# Side-chain substitutions in a minibinder against a TetR family regulator

The target is a TetR family transcriptional regulator from Pseudonocardiaceae.

Target sequence: MIHDMGGKYHHGDLRAELVRVSLDLIAEQGLGAFSVAEVARRAKVSPGAPYRHFPDKESLLAAIAAKVACQLADRVHDAIEAESEPVAALAAAAGAYTKYLIERRAGMNIIYSDGLQGPEHAALHEQTRRLTDQFVMLCLTIADRPEDGLELMEQLFTQAHGYGTFYLDGVFTKQGYSTEVVVRKSVEAARAAIEGRTKM

Starting minibinder: GMTEEQKAETLALFKRMLVLLARWYGLSLQNEDEVEYLIGLIRRWVEMMAGKMTEEEFQESMEILENFREAVIEAVRAAN

Folding the sequences together gives this model.
Amino acid sequence: MIHDMGGKYHHGDLRAELVRVSLDLIAEQGLGAFSVAEVARRAKVSPGAPYRHFPDKESLLAAIAAKVACQLADRVHDAIEAESEPVAALAAAAGAYTKYLIERRAGMNIIYSDGLQGPEHAALHEQTRRLTDQFVMLCLTIADRPEDGLELMEQLFTQAHGYGTFYLDGVFTKQGYSTEVVVRKSVEAARAAIEGRTKM
Amino acid sequence: GMTEEQKAETLALFKRMLVLLARWYGLSLQNEDEVEYLIGLIRRWVEMMAGKMTEEEFQESMEILENFREAVIEAVRAAN
Repeated sequence: MIHDMGGKYHHGDLRAELVRVSLDLIAEQGLGAFSVAEVARRAKVSPGAPYRHFPDKESLLAAIAAKVACQLADRVHDAIEAESEPVAALAAAAGAYTKYLIERRAGMNIIYSDGLQGPEHAALHEQTRRLTDQFVMLCLTIADRPEDGLELMEQLFTQAHGYGTFYLDGVFTKQGYSTEVVVRKSVEAARAAIEGRTKM
Repeated sequence: GMTEEQKAETLALFKRMLVLLARWYGLSLQNEDEVEYLIGLIRRWVEMMAGKMTEEEFQESMEILENFREAVIEAVRAAN
């Protein structure tokens, strides 16, 4: 069988596999279930094998966080591109964040993890900027003053994250809200926040 | 076009934006590449605001931004 399994391709495959397995573990069980040992077990490698590719847990977490930021940046881009009006686009971006957080159990909770903010994690910071630039540009376009735009961005991430975490924490269980309903509520809350700051 | 007062207000706005964005992104105004990145964001913002201004106002704003970029980069180079 030939799976593009030349020896040199397998070395790159394990590094990517460790990140993929970590993302799947987090999506299934949350960030609190993440450990290098569990990642190794799921990848069917020895407990020490991940450390040959990632010198420590922090370096693996940084790679995972960079991938989360990258996937979020792509989702937010697509949500924005689907809207023709800036307020609708920004609200849709907030909804895309909420949706991703519910589906993957990952968002600002991993991207801004303590210990990952140092300059050595340049790849993570680059992807984080790809994500945040999209919000920043819309917020600055919508707001009268740049200070208000950055405050709006902070508010929108807080609200979008709150809806996602409340869903995951079971706050909405008695109401029976689906993911789709909670995402819609996040979008509408974002629109209300945007309109409240711009005064009609 | 823009009055001299409007041009001064536009420059003041770009200066404020540069400082605010540098703080938000955690980037240094002593680093030439990071300043270029931040100015790039301001440029994208001016481009997005083009629909709210005349073509002449847009061109004048872009000229002010380019002059501002040159002055900031020169200051960074002189300090380093």

None of these binders has been made or assayed; all structures and effects on binding are predictions.

## Round 1: L20→K

L20→K, in the binder's first helix, is predicted to diminish binding. Leucine rests against target P146 and E147, whereas lysine keeps only E147 and forms no salt bridge with it. Losing nonpolar cover over the proline probably outweighs the contacts gained elsewhere, so L20 stays.

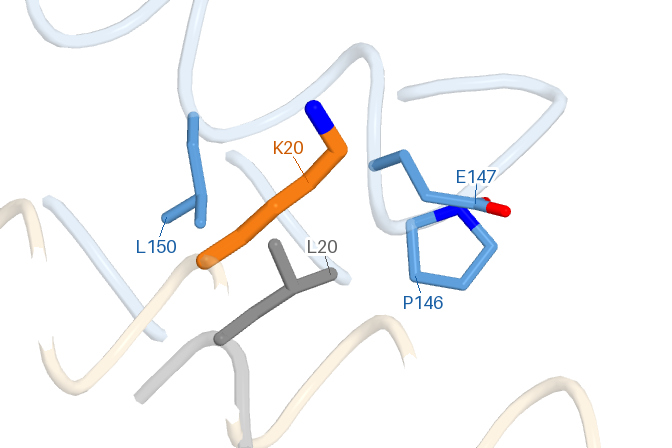
L20→K beside P146, E147 and L150, with the old side chain gray, the new one orange and target residues blue. These views use one predicted model apiece and draw its polar contacts as dashes; the text follows the consensus of the predictions, so the two can differ.

## Round 2: M49→E

M49→E, in the second helix, leaves predicted binding about the same. Methionine lies against target T141, which glutamate only grazes, suggesting that this contact contributes little. The substitution is not kept.

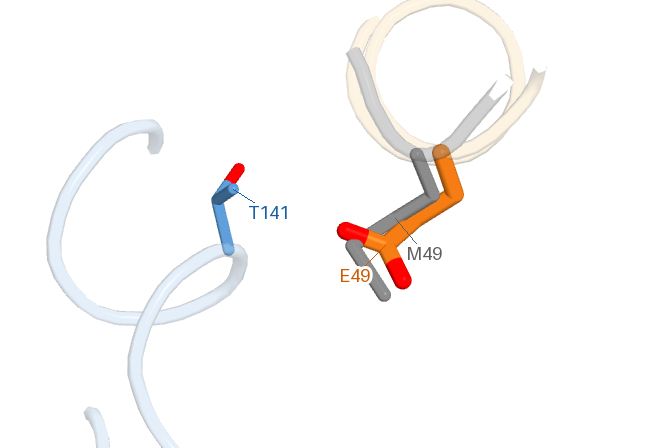
M49→E with target T141.

## Round 3: Y25→W

With Y25→W in the first helix, the design is a poorer predicted binder. Tyrosine contacts target R129 and V136 and hydrogen-bonds to D133. Tryptophan gives these up and settles against T132, apparently unable to reproduce the fit of the phenol. Y25 is retained.

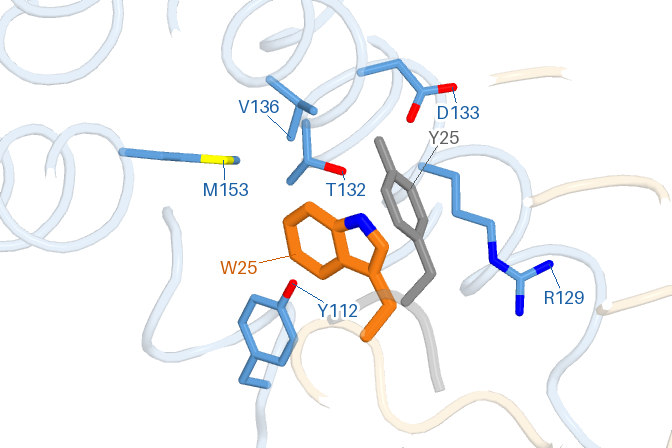
Y25→W among target Y112, R129, T132, D133, V136 and M153.

## Round 4: L21→Q

L21→Q is predicted to diminish binding sharply and is dropped. This first-helix leucine only brushes target V136, L140 and L150, and glutamine still brushes the leucines. So small a change in contacts does not explain the result, though a polar amide may be costly in these hydrophobic surroundings.

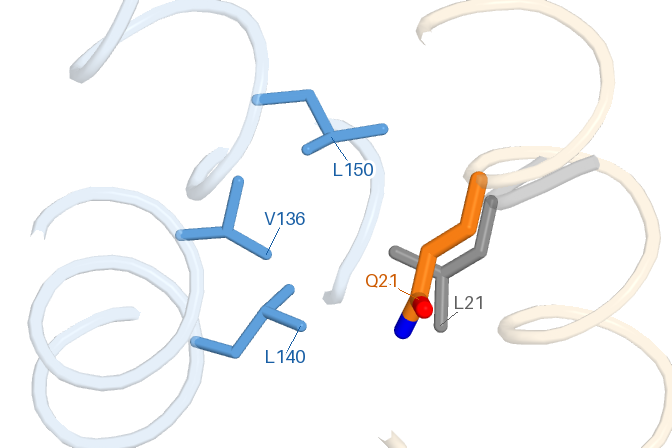
L21→Q near target V136, L140 and L150.

## Round 5: W45→V

Predicted binding is essentially unchanged by W45→V in the second helix. Tryptophan leans on target L140 and hydrogen-bonds to its backbone; valine loses that bond but touches both M137 and L140. Binder L21 and M48 gain contacts, while R44 loses its salt bridge to target D133 and M49 leaves T141. Gains and losses may cancel, and W45 remains for now.

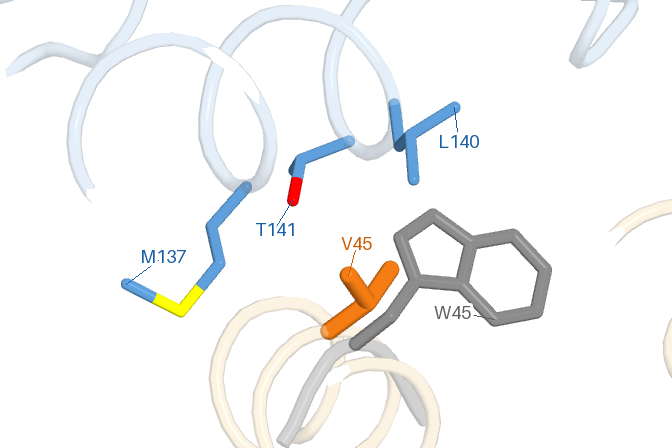
W45→V with target M137, L140 and T141.

## Round 6: L13→S

The L13→S variant is a poorer predicted binder and is set aside. From the first helix, leucine reaches target P146, while serine makes no lasting contact. As at binder position 20, the proline ring seems to favor a nonpolar partner.

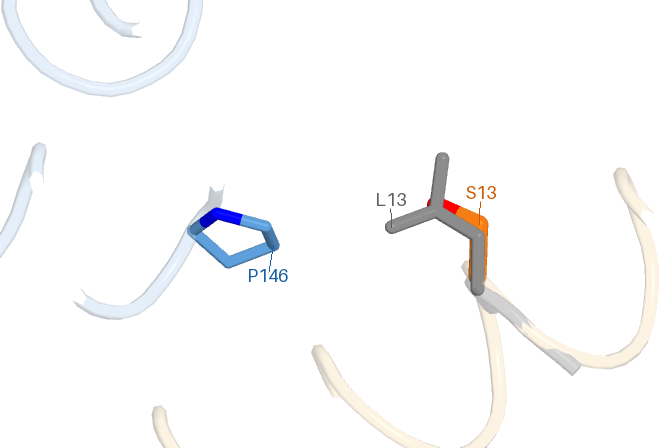
L13→S beside target P146.

## Round 7: K52→Q

K52→Q makes no appreciable difference to predicted binding. The lysine sits in a binder loop and only skims target T141, so little is likely lost when glutamine falls out of contact. The starting sequence remains the best design so far.

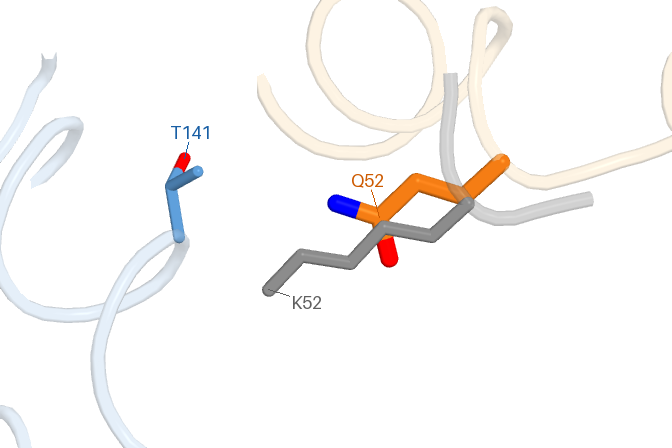
K52→Q near target T141.

## Round 8: R16→W

R16→W, in the first helix, yields a much poorer predicted binder. Arginine forms a salt bridge with target E147, despite lying near the positive R145. Tryptophan removes that like-charge pairing but offers E147 only a hydrogen bond. The salt bridge may be worth more, or the bulky ring may fit badly. R16 stays.

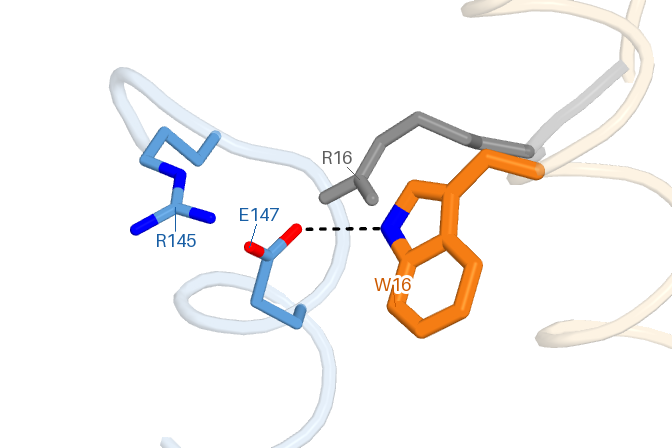
R16→W with target R145 and E147.

## Round 9: W45→Y

W45→Y is predicted to boost binding. Tyrosine gives up the hydrogen bond to the backbone of target L140 but lies across both L140 and T141. Since valine also lost that bond without penalty, the fit of the side chain probably matters more here. This variant becomes the best design so far.

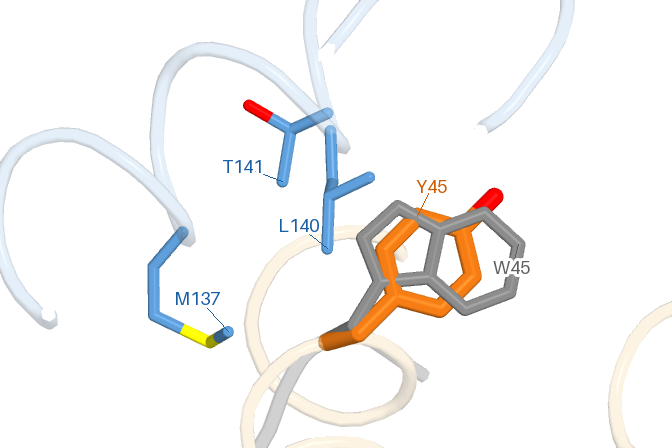
W45→Y against target M137, L140 and T141.

## Round 10: L41→G

Introducing L41→G into the second helix is predicted to diminish binding. Leucine covers target D133 and M137, while glycine retains only a faint contact with M137, and binder R44 loses hold of that methionine too. Glycine probably leaves a gap and may loosen the helix, so it is not adopted.

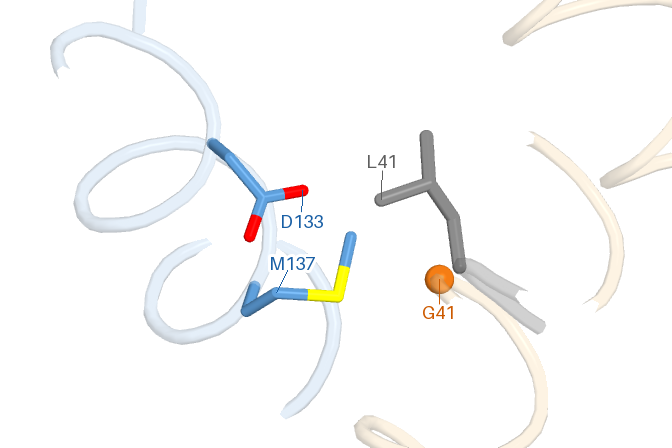
L41→G opposite target D133 and M137.

## Round 11: W24→Q

W24→Q, in the first helix, gives a better predicted binder. Both side chains rest on target L150 and M153, and binder Y45 and M48 actually lose contact with T141. The contacts therefore do not explain the gain, although a smaller, more flexible residue may be easier to accommodate. Q24 joins Y45 in the best design so far.

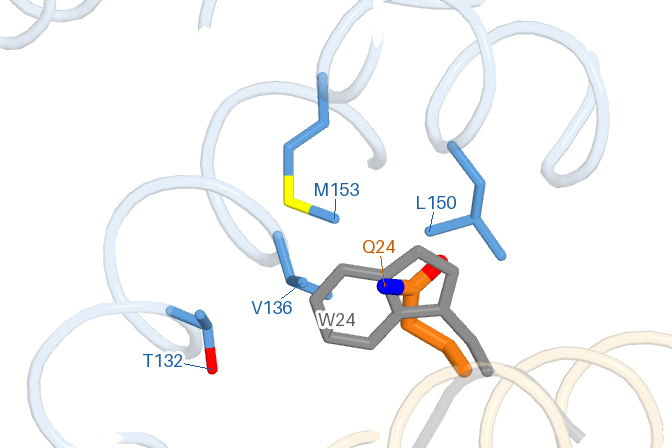
W24→Q among target T132, V136, L150 and M153.

## Round 12: Y45→A

Y45→A is predicted to diminish binding greatly. Tyrosine sits against target L140, whereas alanine scarcely reaches M137, L140 or T141. Valine was tolerated earlier, so an aromatic ring seems optional, but a lone methyl group is likely too small. Y45 is kept.

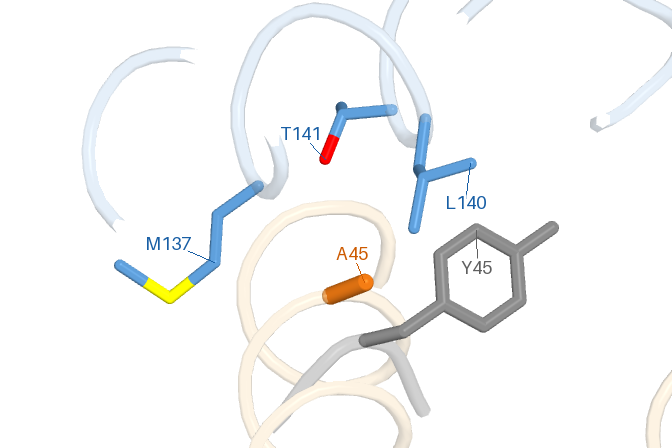
Y45→A with target M137, L140 and T141.

## Round 13: L27→D

Placing L27→D in the loop after the first helix makes a poorer predicted binder. Leucine has no persistent target contact, and aspartate gains a salt bridge with target R129. However, binder R44 loses its own bridge to D133, and Y25 trades its packing against D133 and V136 for a hydrogen bond to the D133 backbone. The new ion pair seems not to repay this rearrangement, and L27 stays.

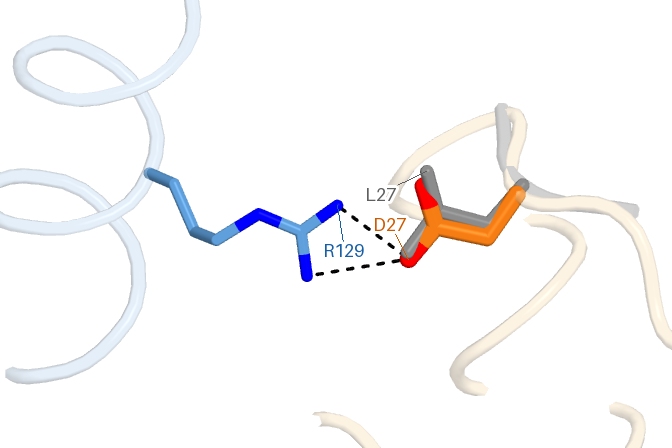
L27→D beside target R129.

## Round 14: Y25→E

Y25→E is predicted to diminish binding and is discarded. Tyrosine touches target R129, D133 and V136 and hydrogen-bonds to D133. Glutamate keeps the R129 contact but brings a negative charge close to D133, and the salt bridge from binder R44 disappears. Repulsion probably adds to the cost of losing the phenol.

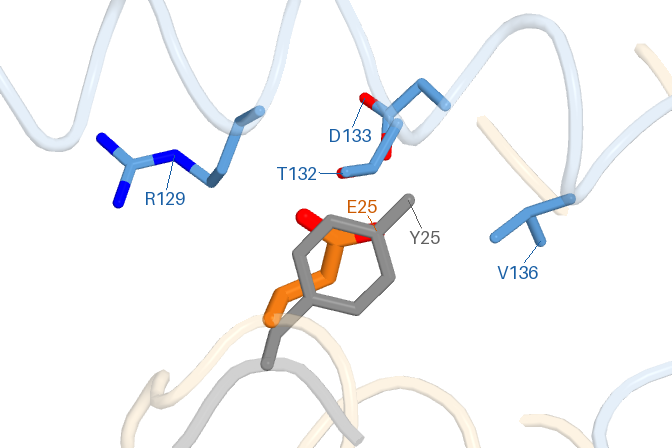
Y25→E among target R129, T132, D133 and V136.

## Round 15: Y45→K

The Y45→K design is a poorer predicted binder, so tyrosine remains. Lysine still meets target L140, and binder L21 gains contact there, so lost contacts are not the explanation. Set beside the valine, tryptophan and alanine results, this suggests that the site prefers an uncharged side chain of some bulk.

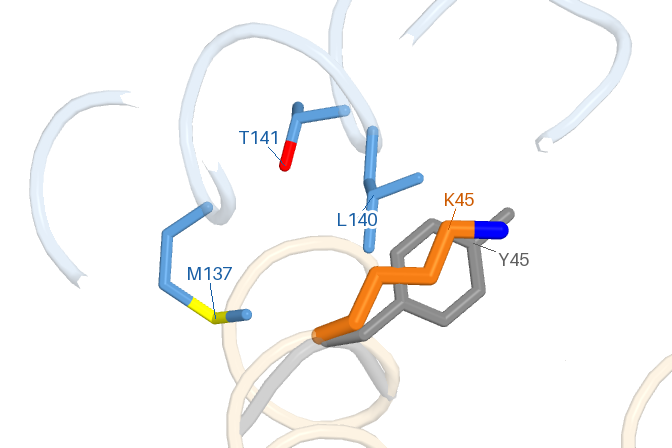
Y45→K against target M137, L140 and T141.

## Round 16: L41→R

L41→R is predicted to boost binding. Leucine touches target D133 and M137; arginine leaves the methionine but lies along D133 and forms a salt bridge with it. Binder L20, L27 and Y45 gain contacts with target L150, R129 and T141, respectively, while Q24 loses M153 and Y37 loses R129 and its hydrogen bond to D133. Unlike glycine, arginine offers both reach and a complementary charge, which plausibly accounts for the gain. R41 is carried into the best design so far.

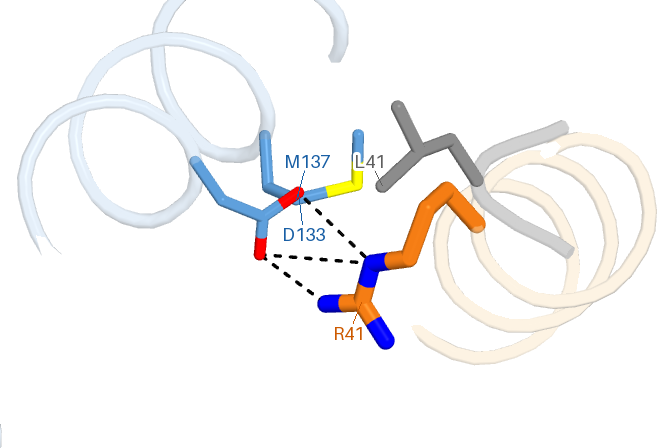
L41→R opposite target D133 and M137.

## Round 17: Y25→P

Y25→P produces a far poorer predicted binder and is not kept. Tyrosine's contacts with target R129 and D133 vanish, including the hydrogen bond, and proline merely grazes Y112. Like tryptophan and glutamate, it fails to replace the phenol, and lacking a backbone NH, it may also distort the first helix.

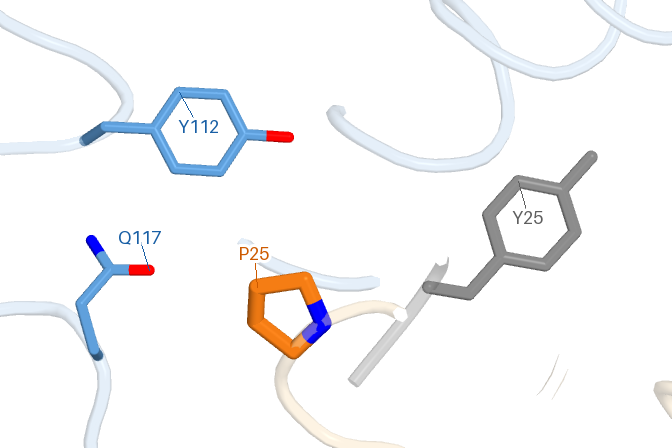
Y25→P with target Y112 and Q117, showing the old binder superimposed on the new pose.

## The final design

The best design overall combines W24→Q + L41→R + W45→Y. It is a much better predicted binder than the starting sequence, and its interface is modelled with confidence.

Final sequence: GMTEEQKAETLALFKRMLVLLARQYGLSLQNEDEVEYLIGRIRRYVEMMAGKMTEEEFQESMEILENFREAVIEAVRAAN

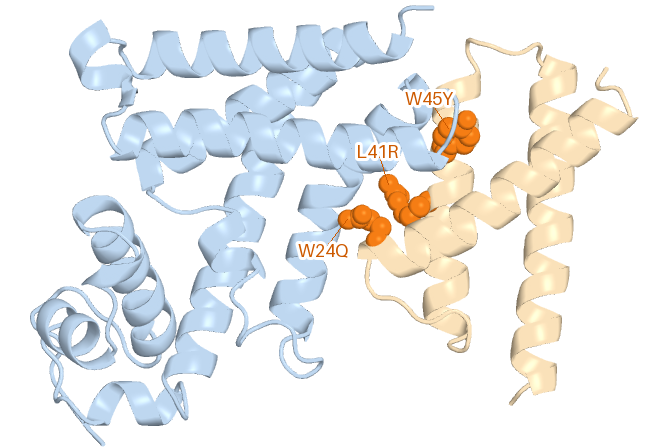
The whole final complex, with the target pale blue, the binder pale orange and side chains that differ from the start as orange spheres.

## What this target wants from a binder

Around target R129 and D133, the predictions favor a tyrosine at binder position 25 to hydrogen-bond to the aspartate and an arginine at 41 to pair with it. They disfavor tryptophan or proline at 25, glycine at 41, and acidic residues at 25 or 27, even when a new salt bridge forms.

Across target M137, L140 and T141, they favor a substantial, uncharged residue at binder position 45, with tyrosine the best of those tried and alanine and lysine to be avoided. Binder R44 and M48 also cover this patch, while positions 49 and 52 tolerate the polar replacements tried.

Near target P146, E147 and L150, the predictions favor leucines at binder positions 13 and 20, where serine and lysine, respectively, fare worse. Glutamine is preferred to tryptophan at 24. They also favor keeping R16 rather than tryptophan and L21 rather than glutamine, although neither residue is a prominent contact in the final model.